The target is the chromosomal replication initiator DnaA C-terminal domain-containing protein from Sphingobacterium.

Target sequence: MTKQQIIAKVAEVLGFSVDELLTKGRKTDVVYARYITMSILRVEGFSDNDIADVFTQWTLNNIANHCREVFDSLISYNRKFKDMYLKAAKAVEDLDDEIQNEKKSA

Starting nanobody, numbered sequentially along the chain: QLQLQESGPGLVKPSETLSLTCTVSGGFIDNSPVLWGWIRQPPGKGLEWIGHIDHSGITSYNPSLENRVTISVDTSKNQFSLKLSSVTAADTAVYYCARVNKFLLDEGGKYLRYRGQGTLVTVSS

Every structure and effect described here rests on computational prediction, not measurement.

The first mutant changes the binder's valine 34 to methionine in CDR1 and arginine 113 to phenylalanine in CDR3. Val34 rests against target Val43, while Arg113 forms salt bridges with target Glu93 and Asp96. Predicted binding is sharply reduced, and the starting design remains the incumbent. No reliable bound arrangement emerges. Losing a positive charge beside two acids is a plausible cause, but the methionine may contribute.

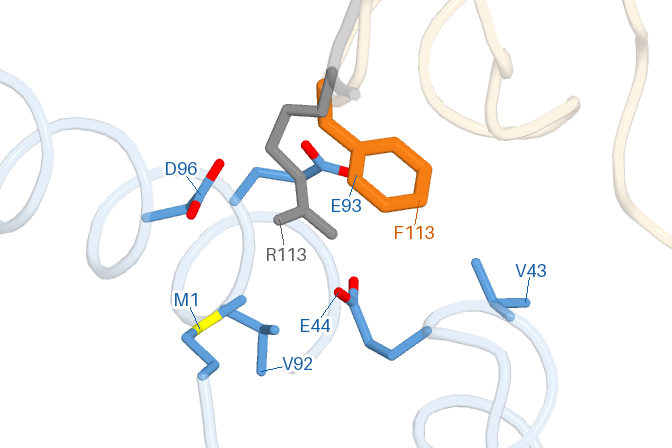
Arginine 113 to phenylalanine, overlaid on the earlier pose, with the old side chain gray, the new one orange and target residues, including Glu93 and Asp96, blue. Only one of the repeated predictions is pictured each time, with dashes for its possible hydrogen bonds; a bond that most other predictions lack is treated as absent in the text.

Arginine 99 to aspartate and asparagine 101 to methionine come together in CDR3. Arg99 hydrogen-bonds to the backbone of target Val43 and pairs with target Glu44 and Glu93, while Asn101 hydrogen-bonds to target Tyr85. The mutant ranks far lower and cannot be placed on the target with confidence. Aspartate probably repels the two glutamates, though its effect cannot be separated from the loss of Asn101.

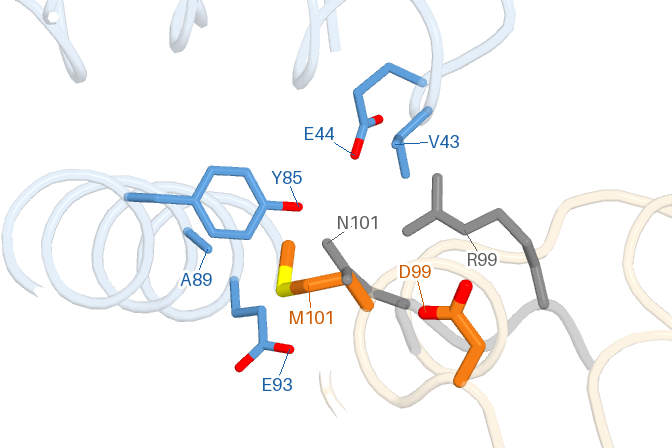
Arginine 99 to aspartate and asparagine 101 to methionine, with target Val43, Glu44, Tyr85 and Glu93.

Arginine 113 to aspartate, on its own, reverses the charge facing target Glu93 and Asp96. This is computed to be strongly unfavorable. Again the complex is uncertain, but here one change is responsible, most likely because it turns attraction to an acidic stretch of helix into repulsion.

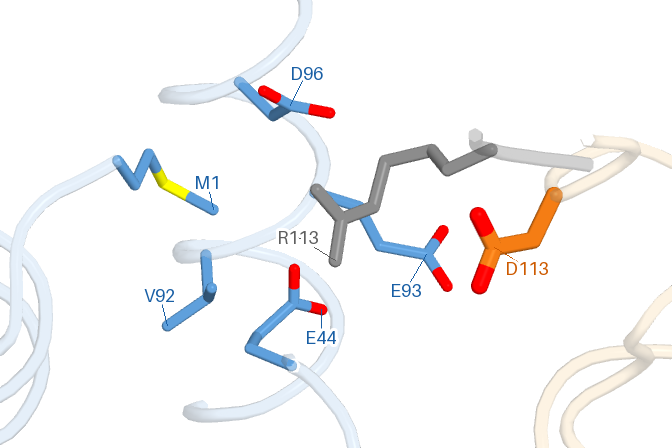
Arginine 113 to aspartate, with target Glu44, Glu93 and Asp96.

The next mutant combines valine 100 to alanine with phenylalanine 103 to tyrosine in CDR3. Val100 has no consistent partner, whereas Phe103 lies against target Phe71, Ile75 and Tyr85. Predicted binding is essentially unchanged, so neither change is kept. Tyr103 retains target Ile75 and Tyr85 but not Phe71, and binder Arg99 loses its salt bridge to target Glu93. Either aromatic ring appears to suit this hydrophobic patch.

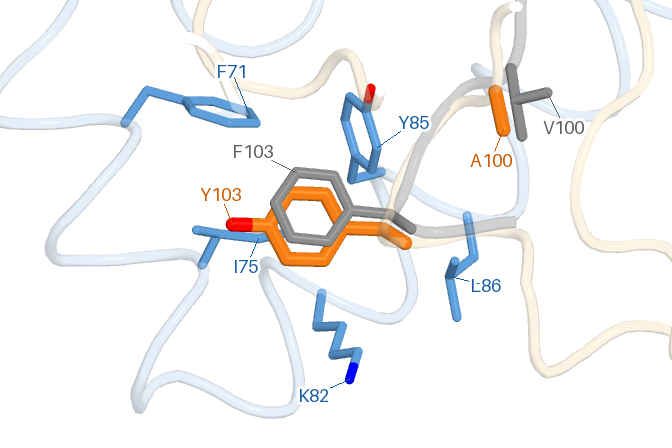
Valine 100 to alanine and phenylalanine 103 to tyrosine, with target Phe71, Ile75 and Tyr85.

Tyrosine 114 to arginine replaces a CDR3 residue that touches and hydrogen-bonds to target Glu44. The mutant outperforms the starting design in silico and becomes the incumbent. Arg114 forms salt bridges with target Glu44 and Asp96, suggesting that this acidic surface prefers a positive partner to a neutral hydroxyl.

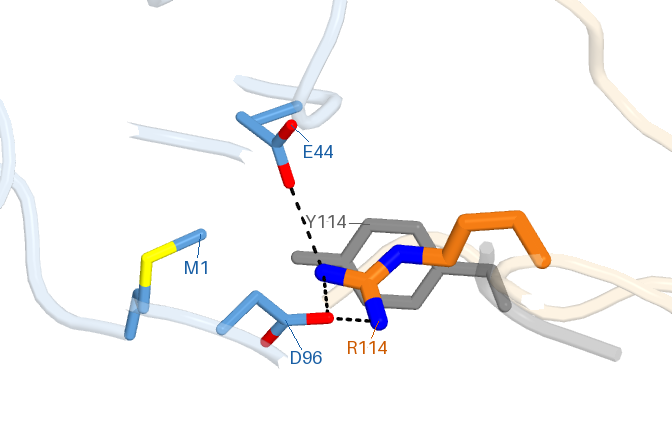
Tyrosine 114 to arginine, with target Met1, Glu44 and Asp96.

Asparagine 101 to glycine is paired with leucine 104 to proline. Asn101 supplies the hydrogen bond to target Tyr85, and Leu104 lies along the target helix at Ala89, Lys90 and Glu93. This mutant is predicted to bind far more weakly. It has no dependable pose to inspect, but both changes remove contacting groups and could reshape CDR3, since glycine loosens a backbone and proline restricts it.

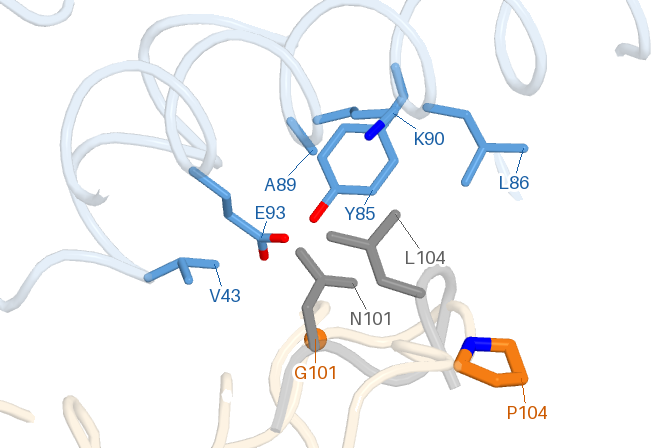
Asparagine 101 to glycine and leucine 104 to proline, with target Tyr85, Ala89, Lys90 and Glu93.

Valine 34 to leucine lengthens the CDR1 side chain that meets target Val43. Predicted binding is improved, and Leu34 joins Arg114 in the incumbent. Leucine keeps the same partner, and neighboring binder Pro33 now reaches target Phe71, although binder Glu107 gives up its salt bridge to target Lys90. The extra reach may seat CDR1 better on the hydrophobic surface.

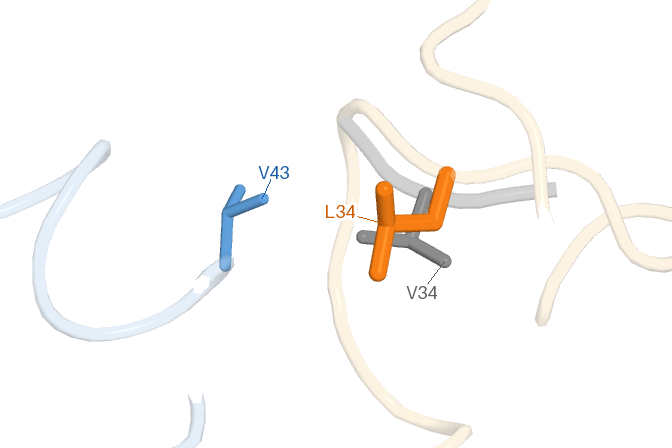
Valine 34 to leucine, with target Val43.

Glycine 27 to alanine adds a methyl group where CDR1 only grazes Gly45, in a target loop. The mutant ranks lower than the incumbent. Ala27 remains just as marginal a contact, while binder Pro33 loses touch with target Val43. Glycine may permit a loop shape that alanine disfavors.

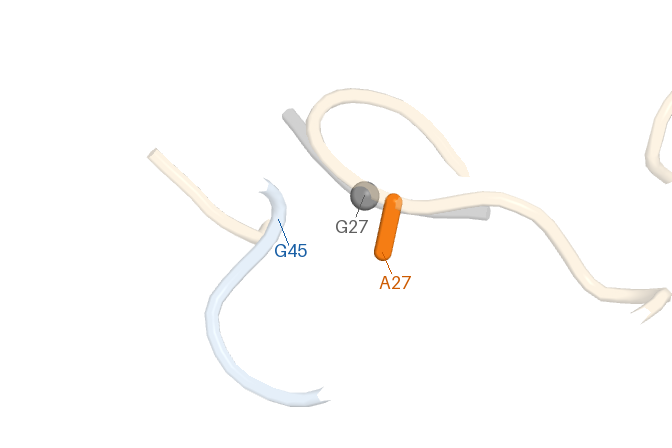
Glycine 27 to alanine, with target Gly45.

Proline 33 to leucine alters the CDR1 residue lying on target Val43 and Phe71. The ranking is about level, and proline stays. Leu33 additionally reaches target Tyr85, but binder Asn31 and Ser32 lose their respective hydrogen bonds to the target's Arg42 backbone and Asp72. The added packing and lost bonds may roughly cancel.

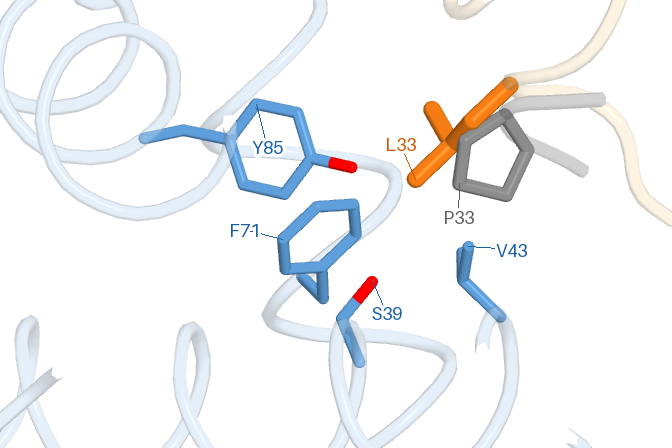
Proline 33 to leucine, with target Val43, Phe71 and Tyr85.

Phenylalanine 103 to tyrosine returns, now with lysine 110 to arginine, also in CDR3. In the incumbent, Phe103 contacts target Ile75 and Tyr85, and Lys110 has no stable partner. The pair is computed to be favorable, and both changes are carried forward. Tyr103 keeps the same contacts, Arg110 forms a salt bridge with target Glu93 despite the nearby positive charge of target Lys90, and binder Pro33 gains target Tyr85. Neither change can be credited alone.

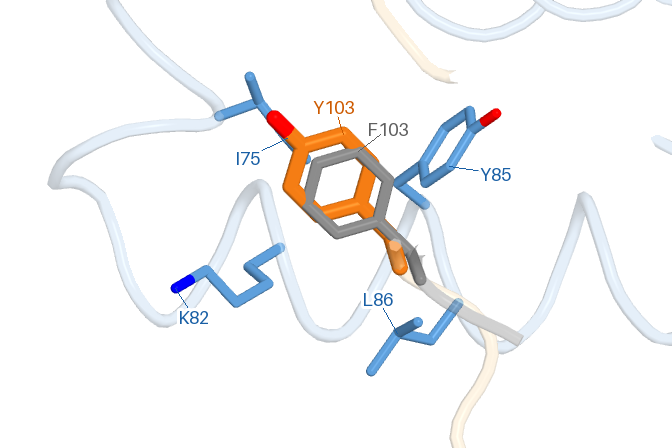
Phenylalanine 103 to tyrosine, with target Ile75, Lys82, Tyr85 and Leu86.

Leucine 105 to asparagine puts a polar group at a CDR3 position with no regular target contact. Predicted binding is about unchanged, and the incumbent stands. Asn105 merely brushes target Leu86, so this position probably contributes little to the interface.

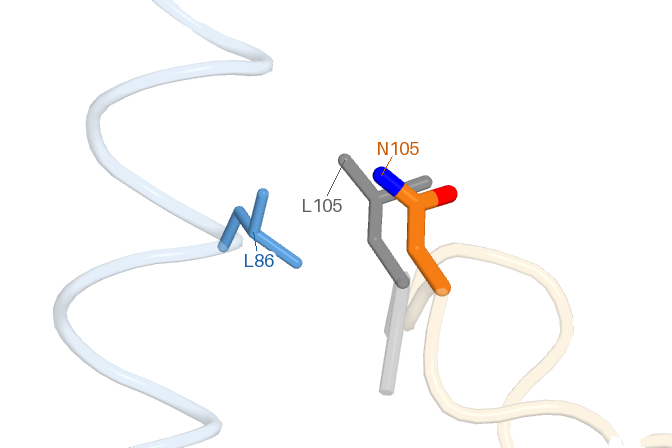
Leucine 105 to asparagine, with target Leu86.

Leucine 34 to isoleucine moves the branch point of the side chain on target Val43. The mutant underperforms by a wide margin in silico. Ile34 still touches that valine, but binder Pro33 no longer does. Isoleucine, like the original valine, branches next to the backbone, which suggests that leucine's shape matters beyond its hydrophobicity.

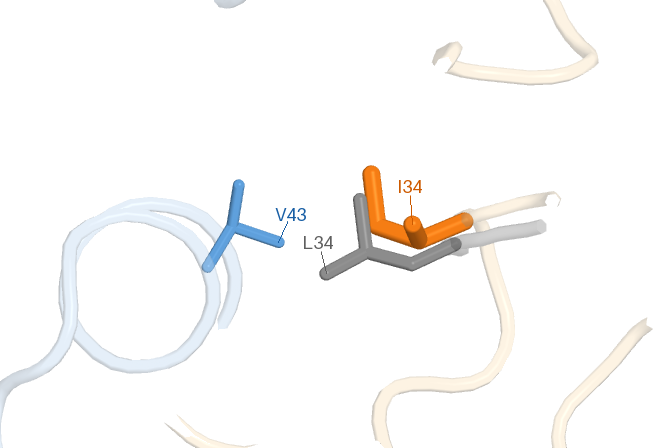
Leucine 34 to isoleucine, with target Val43.

Proline 33 to leucine is tried again, now that the proline touches target Tyr85 as well as Val43 and Phe71. This time predicted binding is reduced. Leucine reaches the same residues, and binder Asn31 again loses its hold on target Arg42. With no new partner to gain, the change apparently has too little to offset that cost.

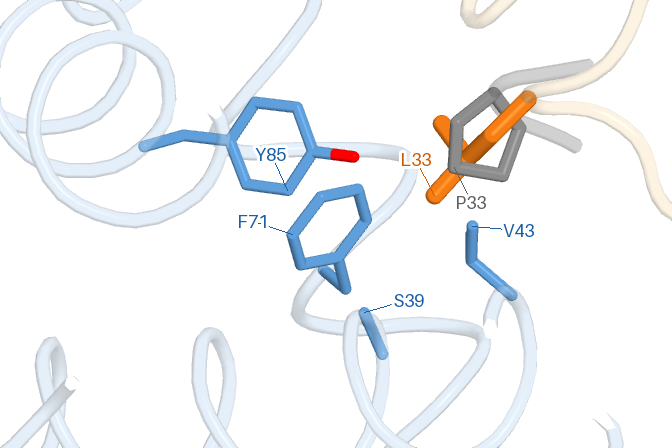
Proline 33 to leucine, with target Ser39, Val43, Phe71 and Tyr85.

Asparagine 101 to leucine exchanges the amide bonded to target Tyr85 for a nonpolar group of similar size. The mutant ranks far below the incumbent. Leu101 settles against target Val43 and Glu93, but the hydrogen bond is gone, as are binder Arg99's bond to the target backbone and binder Pro33's contacts with target Val43 and Tyr85. Asparagine seems to organize this region, and new salt bridges from Arg99 do not compensate.

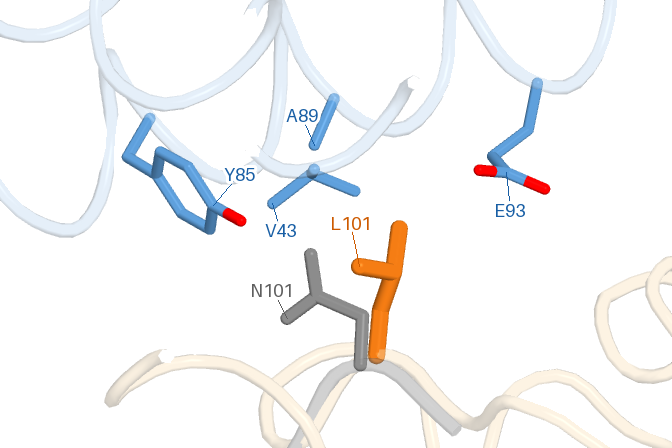
Asparagine 101 to leucine, with target Val43, Tyr85, Ala89 and Glu93.

Tyrosine 103 to leucine substitutes an aliphatic side chain for the ring on target Ile75 and Tyr85. Much weaker binding is predicted. Leu103 touches both residues, yet binder Pro33 loses target Val43 and Tyr85. A broad aromatic face may fill this patch better and help keep CDR1 in place.

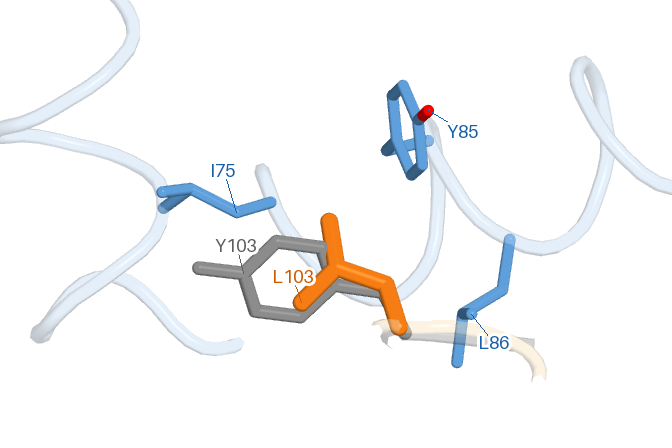
Tyrosine 103 to leucine, with target Ile75, Tyr85 and Leu86.

Arginine 110 to leucine removes a charge that pairs with target Glu93 and sits near target Lys90. The mutant ranks about even with the incumbent, which keeps its arginine. Leu110 scarcely reaches the glutamate, and binder Arg99 takes over the salt bridge. The charge at 110 therefore looks dispensable, perhaps because of that replacement or the relief of repulsion from the lysine.

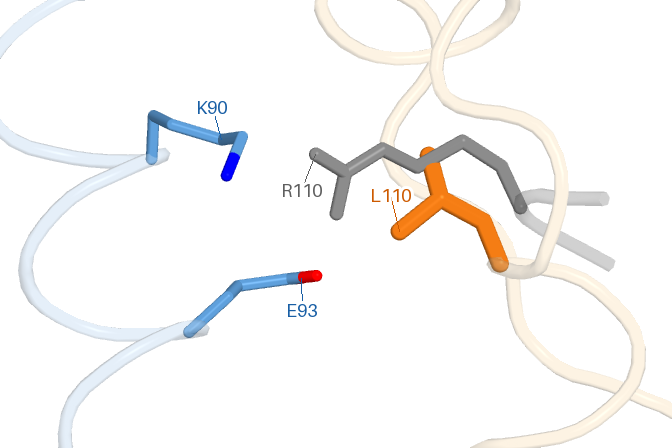
Arginine 110 to leucine, with target Lys90 and Glu93.

Leucine 34 to alanine shortens the side chain on target Val43 to a methyl group. The change is computed to be highly unfavorable. Ala34 makes no lasting contact, and binder Pro33 loses target Phe71 and Tyr85. Alanine is probably too small to support this hydrophobic cluster.

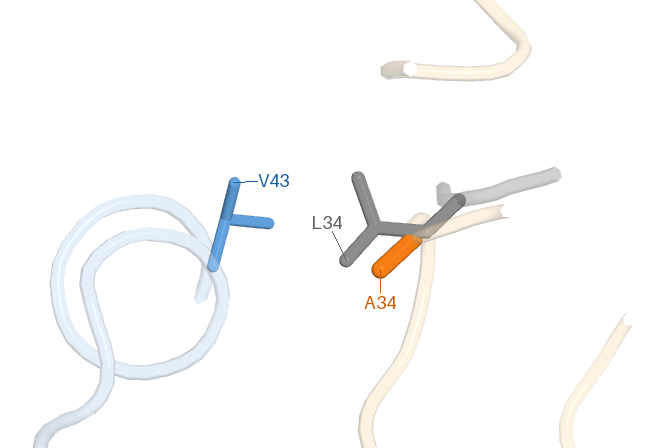
Leucine 34 to alanine, with target Val43.

Asparagine 31 to tryptophan accompanies serine 32 to methionine in CDR1. Asn31 lies against target Arg42 and hydrogen-bonds to its backbone, while Ser32 bonds to target Asp72. Predicted binding falls steeply, and no trustworthy pose results. Lost hydrogen bonds and added bulk are both plausible causes, at either position.

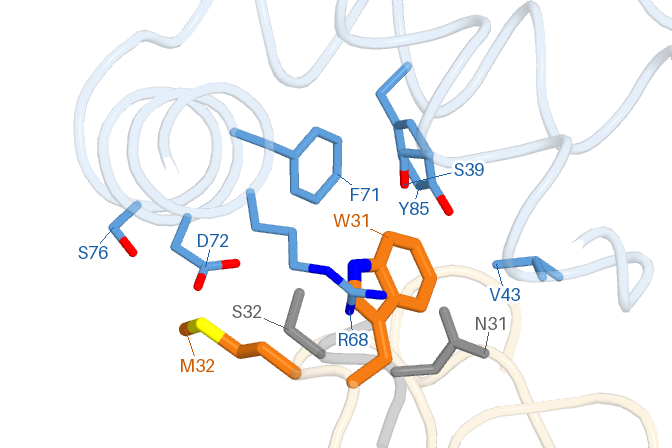
Asparagine 31 to tryptophan and serine 32 to methionine, with target Ser39, Arg68, Phe71 and Asp72.

Glycine 26 to threonine in CDR1 comes with arginine 110 to tyrosine. Gly26 skims target Glu44 and Gly45, and Arg110 pairs with target Glu93. The mutant underperforms the incumbent in silico. Thr26 has no consistent partner, Tyr110 leans on the glutamate without a salt bridge, and binder Pro33 loses target Tyr85. Since leucine is tolerated at 110, lost charge alone is an unlikely explanation; the threonine or the bulky ring could be responsible.

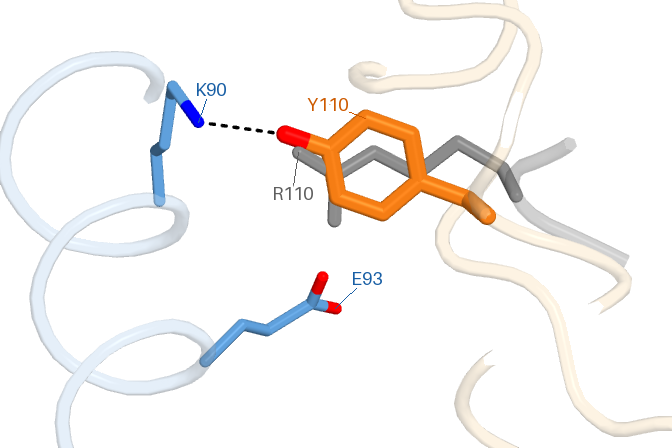
Arginine 110 to tyrosine, with target Lys90 and Glu93.

The best design overall carries valine 34 to leucine, phenylalanine 103 to tyrosine, lysine 110 to arginine and tyrosine 114 to arginine. It ranks far higher than the start, and its interface is predicted with moderate confidence.

Final sequence: QLQLQESGPGLVKPSETLSLTCTVSGGFIDNSPLLWGWIRQPPGKGLEWIGHIDHSGITSYNPSLENRVTISVDTSKNQFSLKLSSVTAADTAVYYCARVNKYLLDEGGRYLRRRGQGTLVTVSS

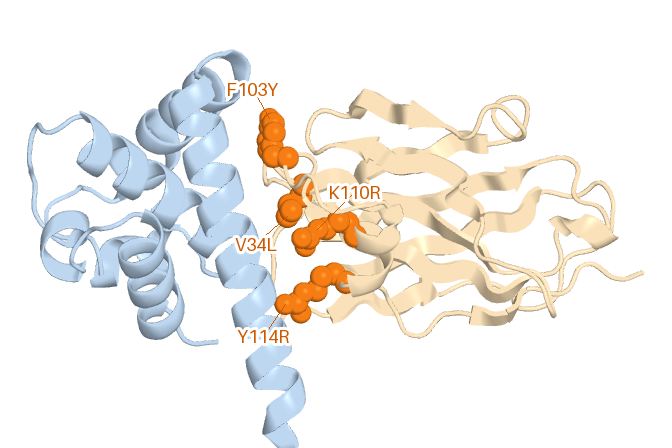
The final complex, with the target pale blue, the binder pale orange and side chains that differ from the start as orange spheres.

The predictions favor a binder that fits closely over the target's hydrophobic surface of Val43, Phe71, Ile75 and Tyr85. On the binder, that means proline at 33, leucine at 34 and an aromatic ring at 103, with Leu104 retained against the helix at target Ala89. Many lower-ranking mutants lose some of Pro33's packing even when the change lies elsewhere. Around this core, the favored design keeps hydrogen bonds from binder Asn31, Ser32, Arg99 and Asn101, of which only Asn101 is tested alone.

The target's acidic surface favors arginine at binder positions 113 and 114. In the final model, Arg113 pairs with target Asp94 and Asp97, and Arg114 with target Asp96. Binder positions 105 and 110 allow some variation, and extra salt bridges do not by themselves ensure a higher rank. The predictions argue against acidic residues facing the target's acids, smaller or beta-branched residues at 34, leucine at 101 or 103, and alanine at 27. Paired changes also suggest caution with bulk at 31 and 32 and with glycine or proline in the contacting part of CDR3.